The target was an HTH MarR-type domain-containing protein from Pseudomonadota, possibly a single domain of it, with this sequence: MKQGADLQSLVGYRVQRANLLMETDARAALADHDLSPAKMTALILIRDNPGCDQTALGRALSINRSSAMKLVNILADKGLVERRPGRDLRTNALMLLPEGARQLDAMLAAVRQSDARMTQRLGAEELKTLLALLARLGLSPTLEDDED

The binding site was mostly helical and drew mainly on two stretches of the target. One ran from R17 to D34 and mixed nonpolar residues (L20, L21, A28, A31) with charged ones (R17, E23, R27). The other ran from I63 to I74 and included polar N64, S66 and S67, nonpolar M69, and positively charged R65 and K70.

The starting design was a 76-residue minibinder: SPDDYKGLTRKELLQMMRDNKKYYKSEKADLKRKYKVVPEVLPKDEQKRVRRIIKKDMRDLKRDYKEIQRDIKRAM

Predicted complex (target, then binder):
């Protein structure tokens, strides 16, 4: 289907198309790891927040409570994370197991390779400029933008 | 497992079923959109691979949805 000059002139359209292509390549790069991008993100969050509970994890992933429970069960059944009785009275503390850390490292390497492959047509200065421009469009953490 | 829902009230369980149905519908729509749009910009051999990956994701989403709804019902 043709995408006429009007659509091609819209930054938002171009960004959406680029994201679809890059996201698809990253998903394909993870296909051999038998874990979804959501599960990879969960492992990152647990590594960075040892002892977090399922409710906090679900909130950070923007998924409902039952989906968070299912996701943690899958990770635990695969031996990637464990639930411990929390020192807090009523919660399970989530901890990353050594196998979870190893698989996370492999998945991150695959995603970094996908990102590099998808941007390899850009020179180093072009890529640096692109990242800076995207940050100015609000694609960076807002906590660092206290200035007007 | 129904044991995951132990200690929740019937009202909480029904709300969780509604929330999960909304989540499922939203994710399914996203995957359907990707299935339609993404292959159009890829070489034919990559189109086939991408279609298989998206189809697997759809199956997994449906399986997980059904298991969650069943487990919640059994916990009531």
């Amino acid at each position: 289907m043709k995408q006429g000059a009007d659509l091609q002139s819209l930054v938002g359209y171009r960004v959406q198309r680029a994201n679809l292509l890059m996201e698809t390549d990253a998903r394909a790069a993870l296909a051999d790891h038998d874990l979804s991008p959501a599960k990879m993100t969960a492992l990152i969050l647990i590594r960075d927040n040892p002892g977090c509970d399922q409710t906090a994890l679900g909130r950070a992933l923007s998924i409902n409570r039952s989906s968070a429970m299912k996701l943690v069960n899958i990770l635990a059944d695969k031996g990637l994370v464990e639930r411990r009785p929390g020192r807090d009275l009523r919660t399970n503390a989530l901890m990353l197991l050594p196998e979870g850390a190893r698989q996370l490292d492999a998945m991150l390497a695959a995603v970094r390779q996908s990102d590099a492959r998808m941007t390899q047509r850009l020179g180093a200065e072009e890529l640096k400029t692109l990242l800076a421009l995207l940050a100015r469009l609000g694609l960076s953490p807002t906590l660092e933008d206290d200035e007007d | 497992s129904p044991d995951d829902y132990k200690g929740l009230t019937r009202k909480e369980l029904l709300q969780m079923m509604r929330d999960n149905k909304k989540y499922y519908k939203s994710e399914k729509a996203d995957l359907k959109r990707k299935y339609k749009v993404v292959p159009e910009v890829l070489p034919k051999d990559e189109q086939k691979r991408v279609r298989r990956i998206i189809k697997k994701d759809m199956r997994d989403l449906k399986r997980d949805y059904k298991e969650i709804q069943r487990d919640i019902k059994r916990a009531m």

Its N-terminal loop lay against the second stretch, while each of its two helices reached both. All structures and outcomes reported here were predicted by computation, and none was verified by measurement.

## Mutant 1: Y5Q, L42W

Combining Y5Q with L42W was computed to be strongly unfavorable relative to the starting design. Both positions lay in binder loops, where Y5 had rested against target S66 and M69 and L42 had only grazed target L21. The mutant could not be placed reliably on the target. Either the lost ring or the added bulk may have been responsible, and neither mutation was kept.

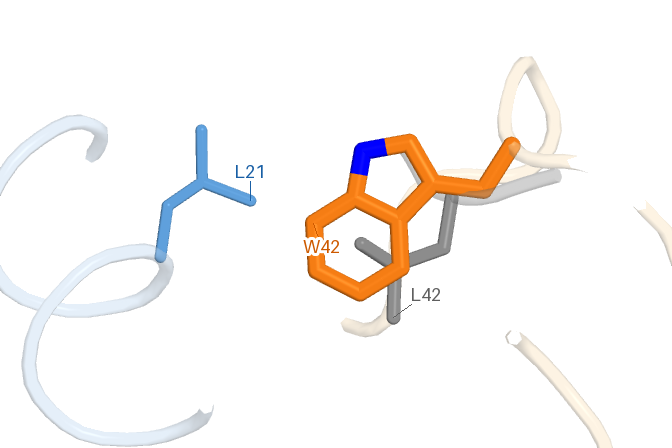
L42W near target L21, overlaid on the earlier pose, with the old side chain gray, the new one orange and the target residue blue. In every panel, a dashed line is a polar contact in that particular model; the text goes by what most predictions agree on, which may be fewer bonds.

## Mutant 2: I53V, K56R

The helix 2 pair I53V and K56R was computed to be unfavorable and was dropped. The shorter valine still met target A28 and A31 but no longer reached R27, while the arginine only brushed target A31 and D34. Binder K34 also came close to target R27, so thinner packing and repulsion between positive charges may both have contributed.

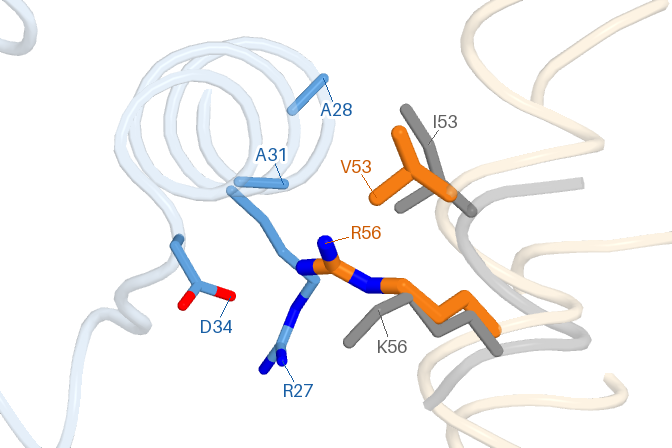
I53V and K56R with target R27, A28, A31 and D34.

## Mutant 3: L8K, I72K

Introducing two lysines, L8K and I72K, was computed to be highly unfavorable. Binder L8, in the loop, had leaned on target R65, and I72, in helix 2, had made marginal contact with target S66. No dependable binding mode emerged. A lysine could be repelled by target R65, but that mutation was not tested alone.

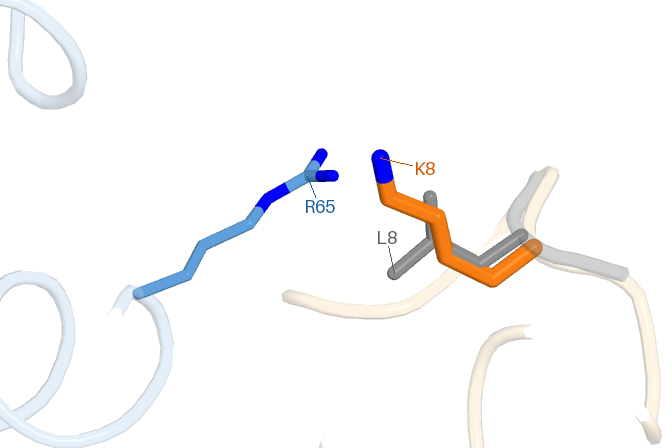
L8K beside target R65, superimposed on the earlier pose.

## Mutant 4: Y5F

On its own, Y5F was computed to be unfavorable. The ring still lay against target S66 and M69, but binder N20 lost its hydrogen bond to target S67, while binder Y23 gained contact with target N64. Because phenylalanine lacks only the tyrosine hydroxyl, that group probably helped to seat the binder on this polar surface.

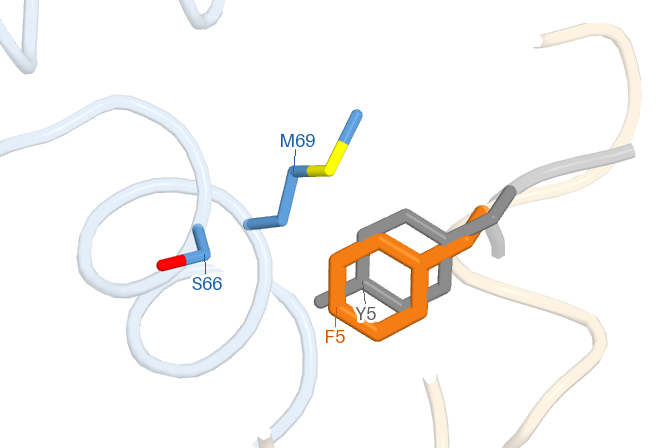
Y5F against target S66 and M69.

## Mutant 5: D64S, I68S

The helix 2 mutations D64S and I68S were together computed to be unfavorable. Binder S64 formed a backbone hydrogen bond with target K70 in place of the aspartate's packing, and S68 kept little of the isoleucine's contact with target S66 and K70. The binder shifted: V41 moved from target L21 to R17, L42 settled on target L21, and Y5 and N20 lost contacts with target S66 and S67, respectively. The smaller side chains may have braced the helix less well.

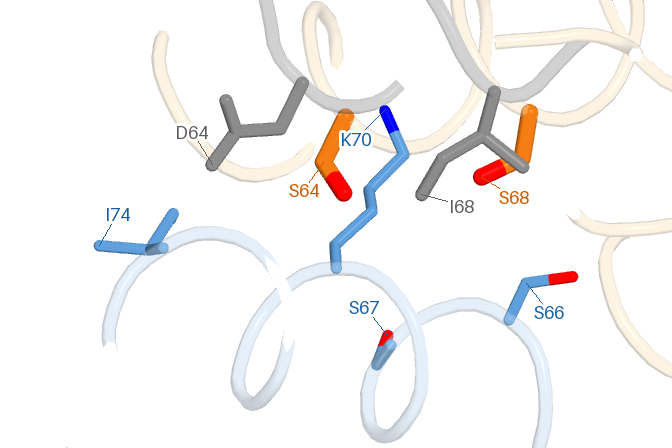
I68S and D64S with target S66, S67, K70 and I74.

## Mutant 6: M16L, V41I, V50H

The set M16L, V41I and V50H was computed to be strongly unfavorable. In binder helix 1, M16 had contacted target R65 and S66, and V41 had sat against target L21. In helix 2, V50 had scarcely reached target T24. The mutant's placement was too uncertain to show which mutation did the harm.

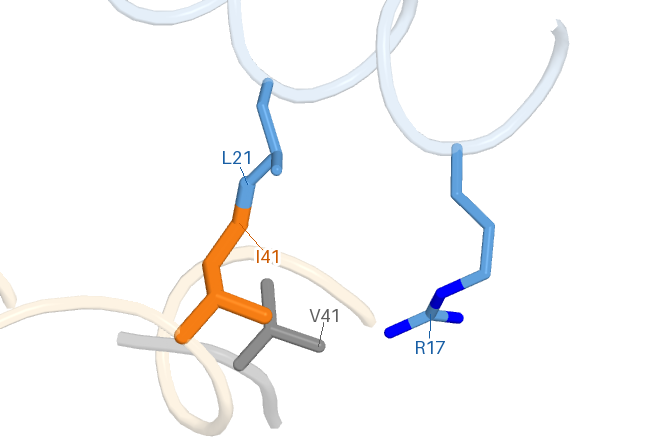
V41I near target R17 and L21.

## Mutant 7: L8E, M16F, V41A

Together, L8E, M16F and V41A were computed to be very unfavorable. They replaced the binder side chains lying on target R65, S66 and L21, and left no reliable pose. Charge was added in the loop while one helix 1 side chain grew and another shrank, and these effects could not be separated.

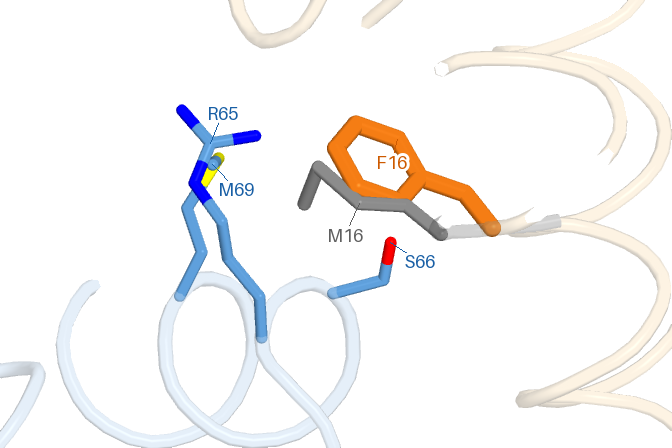
M16F with target R65, S66 and M69.

## Mutant 8: D4A, Y23L

Pairing D4A with Y23L was computed to be highly unfavorable. Binder D4, in the loop, had hydrogen-bonded to target N73, and Y23, in helix 1, had covered target I63 and S67. An alanine side chain cannot make that bond, but without a trustworthy model of the complex the cause remained open.

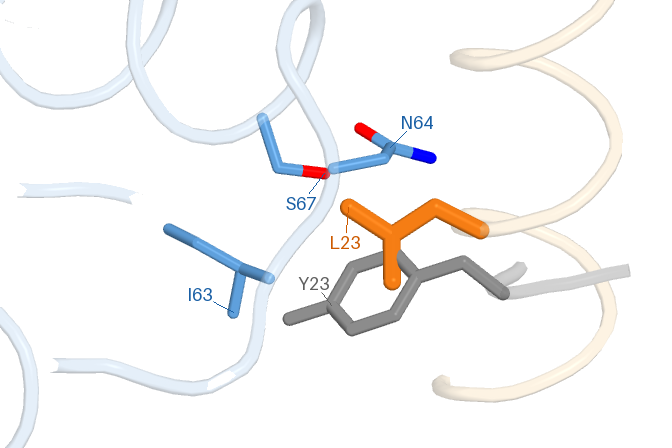
Y23L with target I63, N64 and S67.

## Mutant 9: D57W, I72R

In helix 2, D57W with I72R was computed to be strongly unfavorable. Binder D57 had formed a salt bridge with target R27, whereas I72 had only skimmed target S66. No clear bound arrangement was found. Exchanging a charge partner for a bulky ring was a plausible cause, although the added arginine may also have mattered.

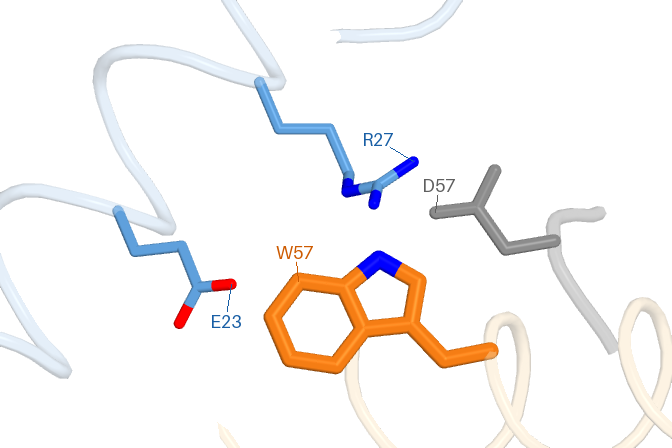
D57W near target E23 and R27.

## Mutant 10: Y5E

The single mutation Y5E was computed to be very unfavorable, so the starting design remained the best design so far. The tyrosine had lain across target S66 and M69, and with glutamate the binder had no well-defined position. Since Y5F had cost less, the ring probably mattered, offering the methionine a broad nonpolar face that a carboxylate could not.

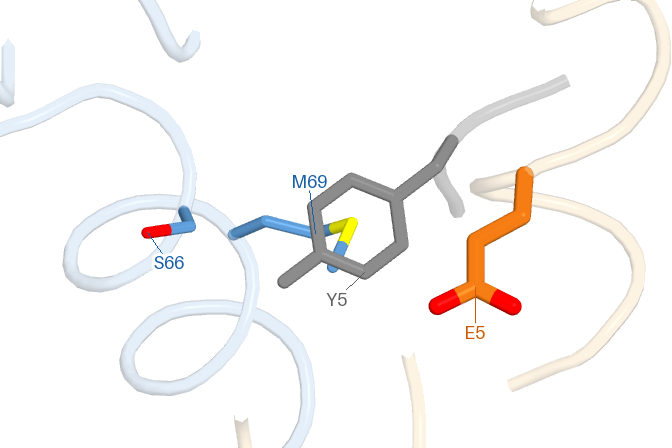
Y5E with target S66 and M69.

## Mutant 11: L8S

The loop mutation L8S was computed to be favorable, and this mutant became the best design so far. Leucine had pressed against target R65, whereas serine touched it only lightly. The contacts did not explain the gain, though a small polar residue may have been easier to accommodate beside the charged arginine.

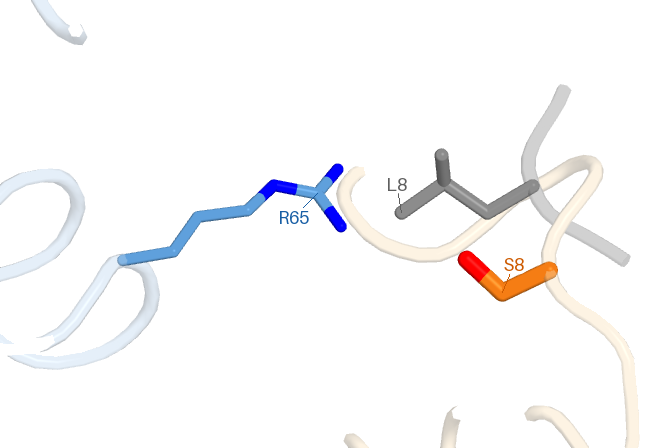
L8S beside target R65.

## Mutant 12: Y23I, E40Q, I68V

Added to the L8S design, Y23I, E40Q and I68V were computed to be strongly unfavorable. Binder Y23 had contacted target I63 and S67, E40 had formed a salt bridge with target R17, and I68 had rested on target S66 and K70. The mutant could not be positioned with confidence, and the lost charge could not be weighed separately from the smaller side chains.

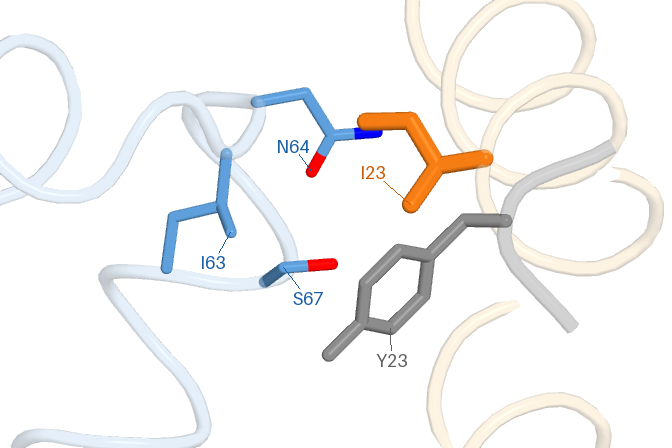
Y23I with target I63, N64 and S67.

## Mutant 13: E67D

Shortening a helix 2 side chain through E67D was computed to be roughly neutral, and the mutation was not adopted. Aspartate preserved the salt bridge that glutamate had made with target K70. The flexible lysine could apparently reach a carboxylate at either length.

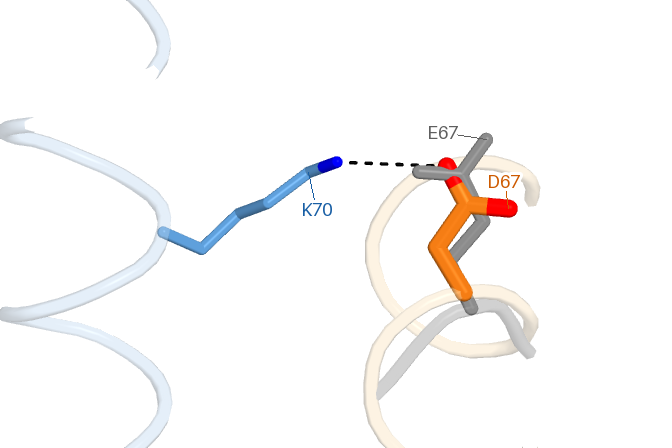
E67D beside target K70.

## Mutant 14: K34I

In helix 1, K34I was computed to be unfavorable. The lysine had lain along target L20 and E23 and formed a salt bridge with the latter. Isoleucine contacted target E23, T24 and R27 without pairing any charge, and binder R33 and V37 lost their packing against target L20 and L21, respectively. Lysine seemed to suit this mixed surface by supplying both a nonpolar stem and a positive tip.

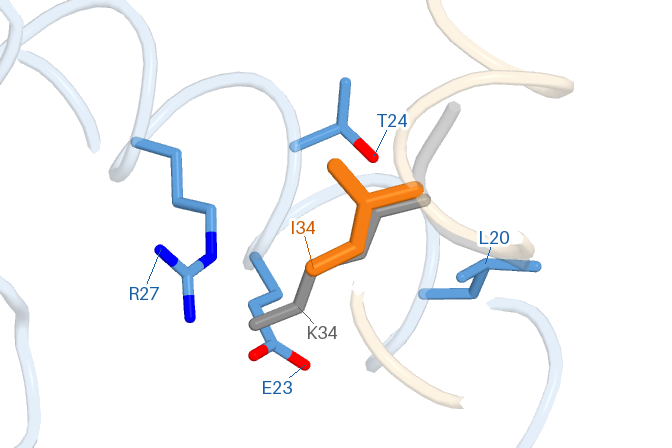
K34I with target L20, E23, T24 and R27.

## Mutant 15: R49F, I53V, I68F

The helix 2 combination of R49F, I53V and I68F was computed to be highly unfavorable. In the L8S design, binder R49 had formed a salt bridge with target D32, I53 had met target R27 and A31, and I68 had met target S66 and K70. No credible pose was obtained. The new rings may have fitted poorly, but I53V had also been part of an earlier unfavorable mutant.

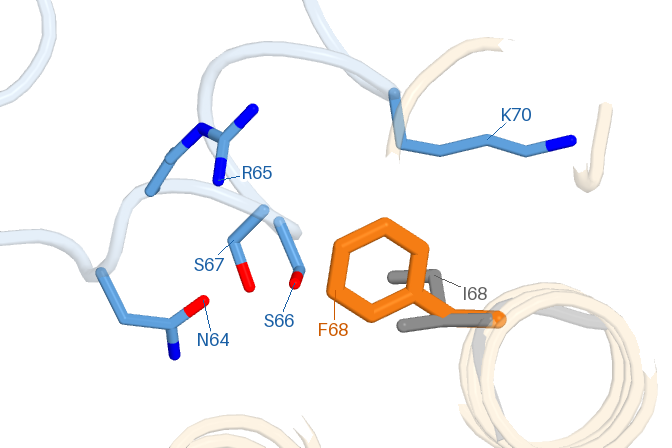
I68F overlaid on the earlier pose, with target N64, R65, S66, S67 and K70.

## Mutant 16: M16D, R49K

M16D together with R49K was computed to be favorable, and both joined L8S in the best design so far. Binder M16 had by then made only faint contact with target R65 and S66, whereas D16 formed a salt bridge with R65. Binder D19 also gained a backbone hydrogen bond with target N64. Binder K49 gave up the arginine's salt bridge to target D32 and merely grazed A31 and D32. The new helix 1 interactions probably outweighed that loss, although neither mutation was tested alone.

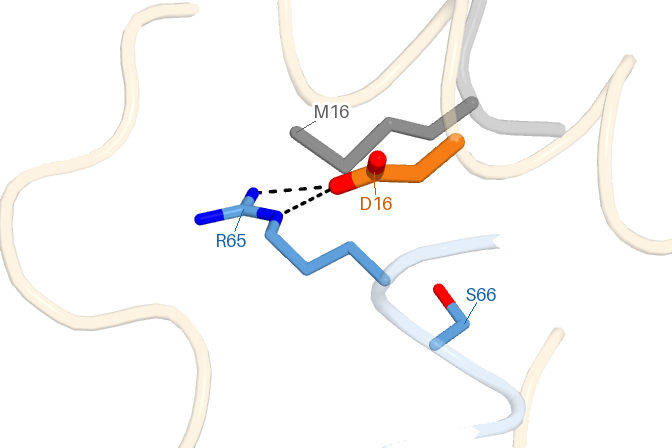
M16D with target R65 and S66.

## Mutant 17: D19E, N20T, Y23I

The neighboring helix 1 mutations D19E, N20T and Y23I were computed to be favorable, and all were carried forward. Binder E19 stayed against target N64 without the earlier backbone hydrogen bond. T20 hydrogen-bonded to that same residue, which N20 had hardly touched. Binder I23 nestled against target I63 and N64, where tyrosine had lain on S67, and D16 added packing against target R65. The group appeared to fit this target loop better, with polar and nonpolar partners matched, but no single mutation could be credited.

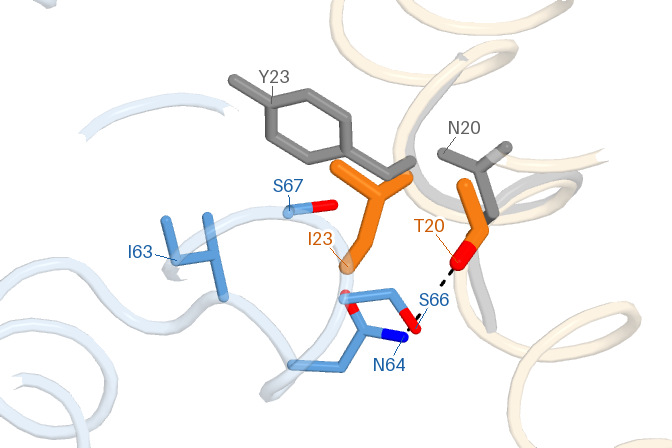
Y23I and N20T with target I63, N64, S66 and S67.

## Mutant 18: D16Y, D57Y

Relative to that new best design, D16Y with D57Y was computed to be very unfavorable. Binder D16 and D57 had formed salt bridges with target R65 and R27, respectively, one in each stretch of the site. With bulky, neutral tyrosines at both positions, no reliable complex was predicted, suggesting that at least one needed its charge or its small size.

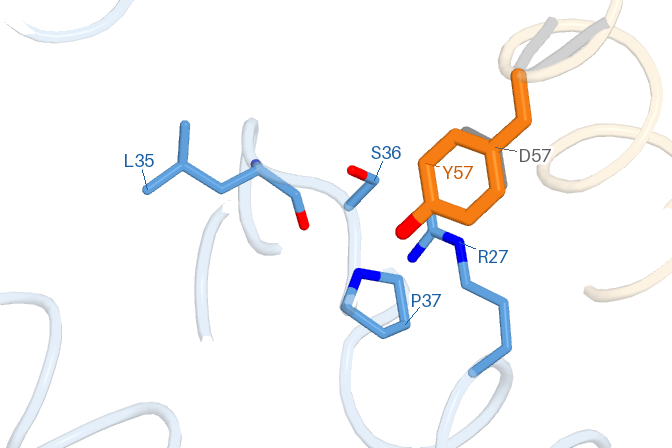
D57Y superimposed on the earlier pose, with target R27, L35, S36 and P37.

## Mutant 19: S8G, L13M, E40K

The combination of S8G, L13M and E40K was computed to be strongly unfavorable and was discarded. Binder S8 had by this stage formed a hydrogen bond to target R65, which L13 in helix 1 also brushed, and neither replacement kept a consistent target contact. E40K turned a salt bridge with target R17 into a close approach of positive charges. Elsewhere, binder D4 and D16 lost packing against target M69 and R65, respectively, and Y5 lost a hydrogen bond to target S66, although D16 gained a backbone hydrogen bond with target N64. Repulsion and a looser loop may both have contributed.

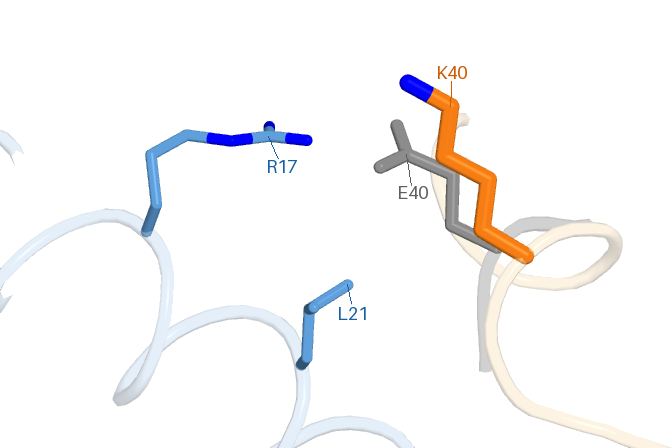
E40K near target R17 and L21.

## The final design

Mutant 17 was the best design overall. It carried L8S, M16D, D19E, N20T, Y23I and R49K, had a confidently predicted interface, and was computed to be far more favorable than the start.

Its sequence was: SPDDYKGSTRKELLQDMRETKKIYKSEKADLKRKYKVVPEVLPKDEQKKVRRIIKKDMRDLKRDYKEIQRDIKRAM

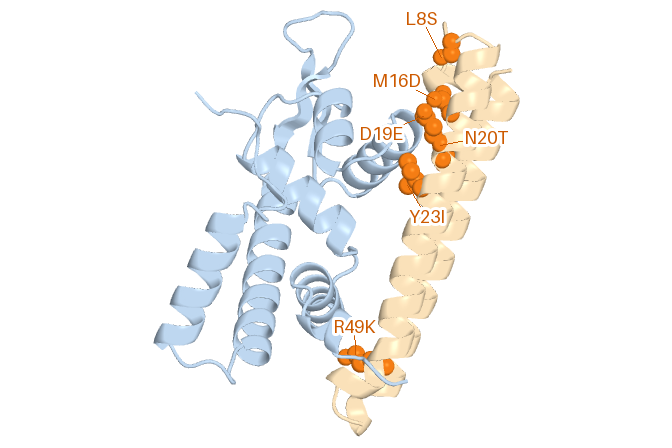
The whole final complex, with the target pale blue, the binder pale orange and the side chains that differ from the start as orange spheres.

The predictions favored a binder that met the target's charges with opposite ones. Acidic binder residues at 16, 40, 57 and 67 paired with target R65, R17, R27 and K70, respectively, and binder K34 paired with target E23. Single mutations supported lysine over isoleucine at 34 and allowed either acid at 67, whereas the evidence for 16, 40 and 57 came from combined mutations.

Along target I63 to M69, the predictions favored tyrosine at binder position 5, with both ring and hydroxyl, and a small polar serine at 8. As a group, binder E19, a hydrogen-bonding T20 and a branched nonpolar I23 suited the target's I63 and N64. Aliphatic side chains supplied much of the remaining packing: binder V37 and V41 around target L21, L42 and V50 on target A28, I53 on target R27 and A31, and I68 on target S66 and K70.

The predictions argued most directly against phenylalanine or glutamate at binder position 5 and isoleucine at 34. With less certainty about individual causes, they also disfavored lysines facing target R17 or R65, aromatic rings in place of binder D16 or D57, and smaller side chains at binder positions 53 and 68.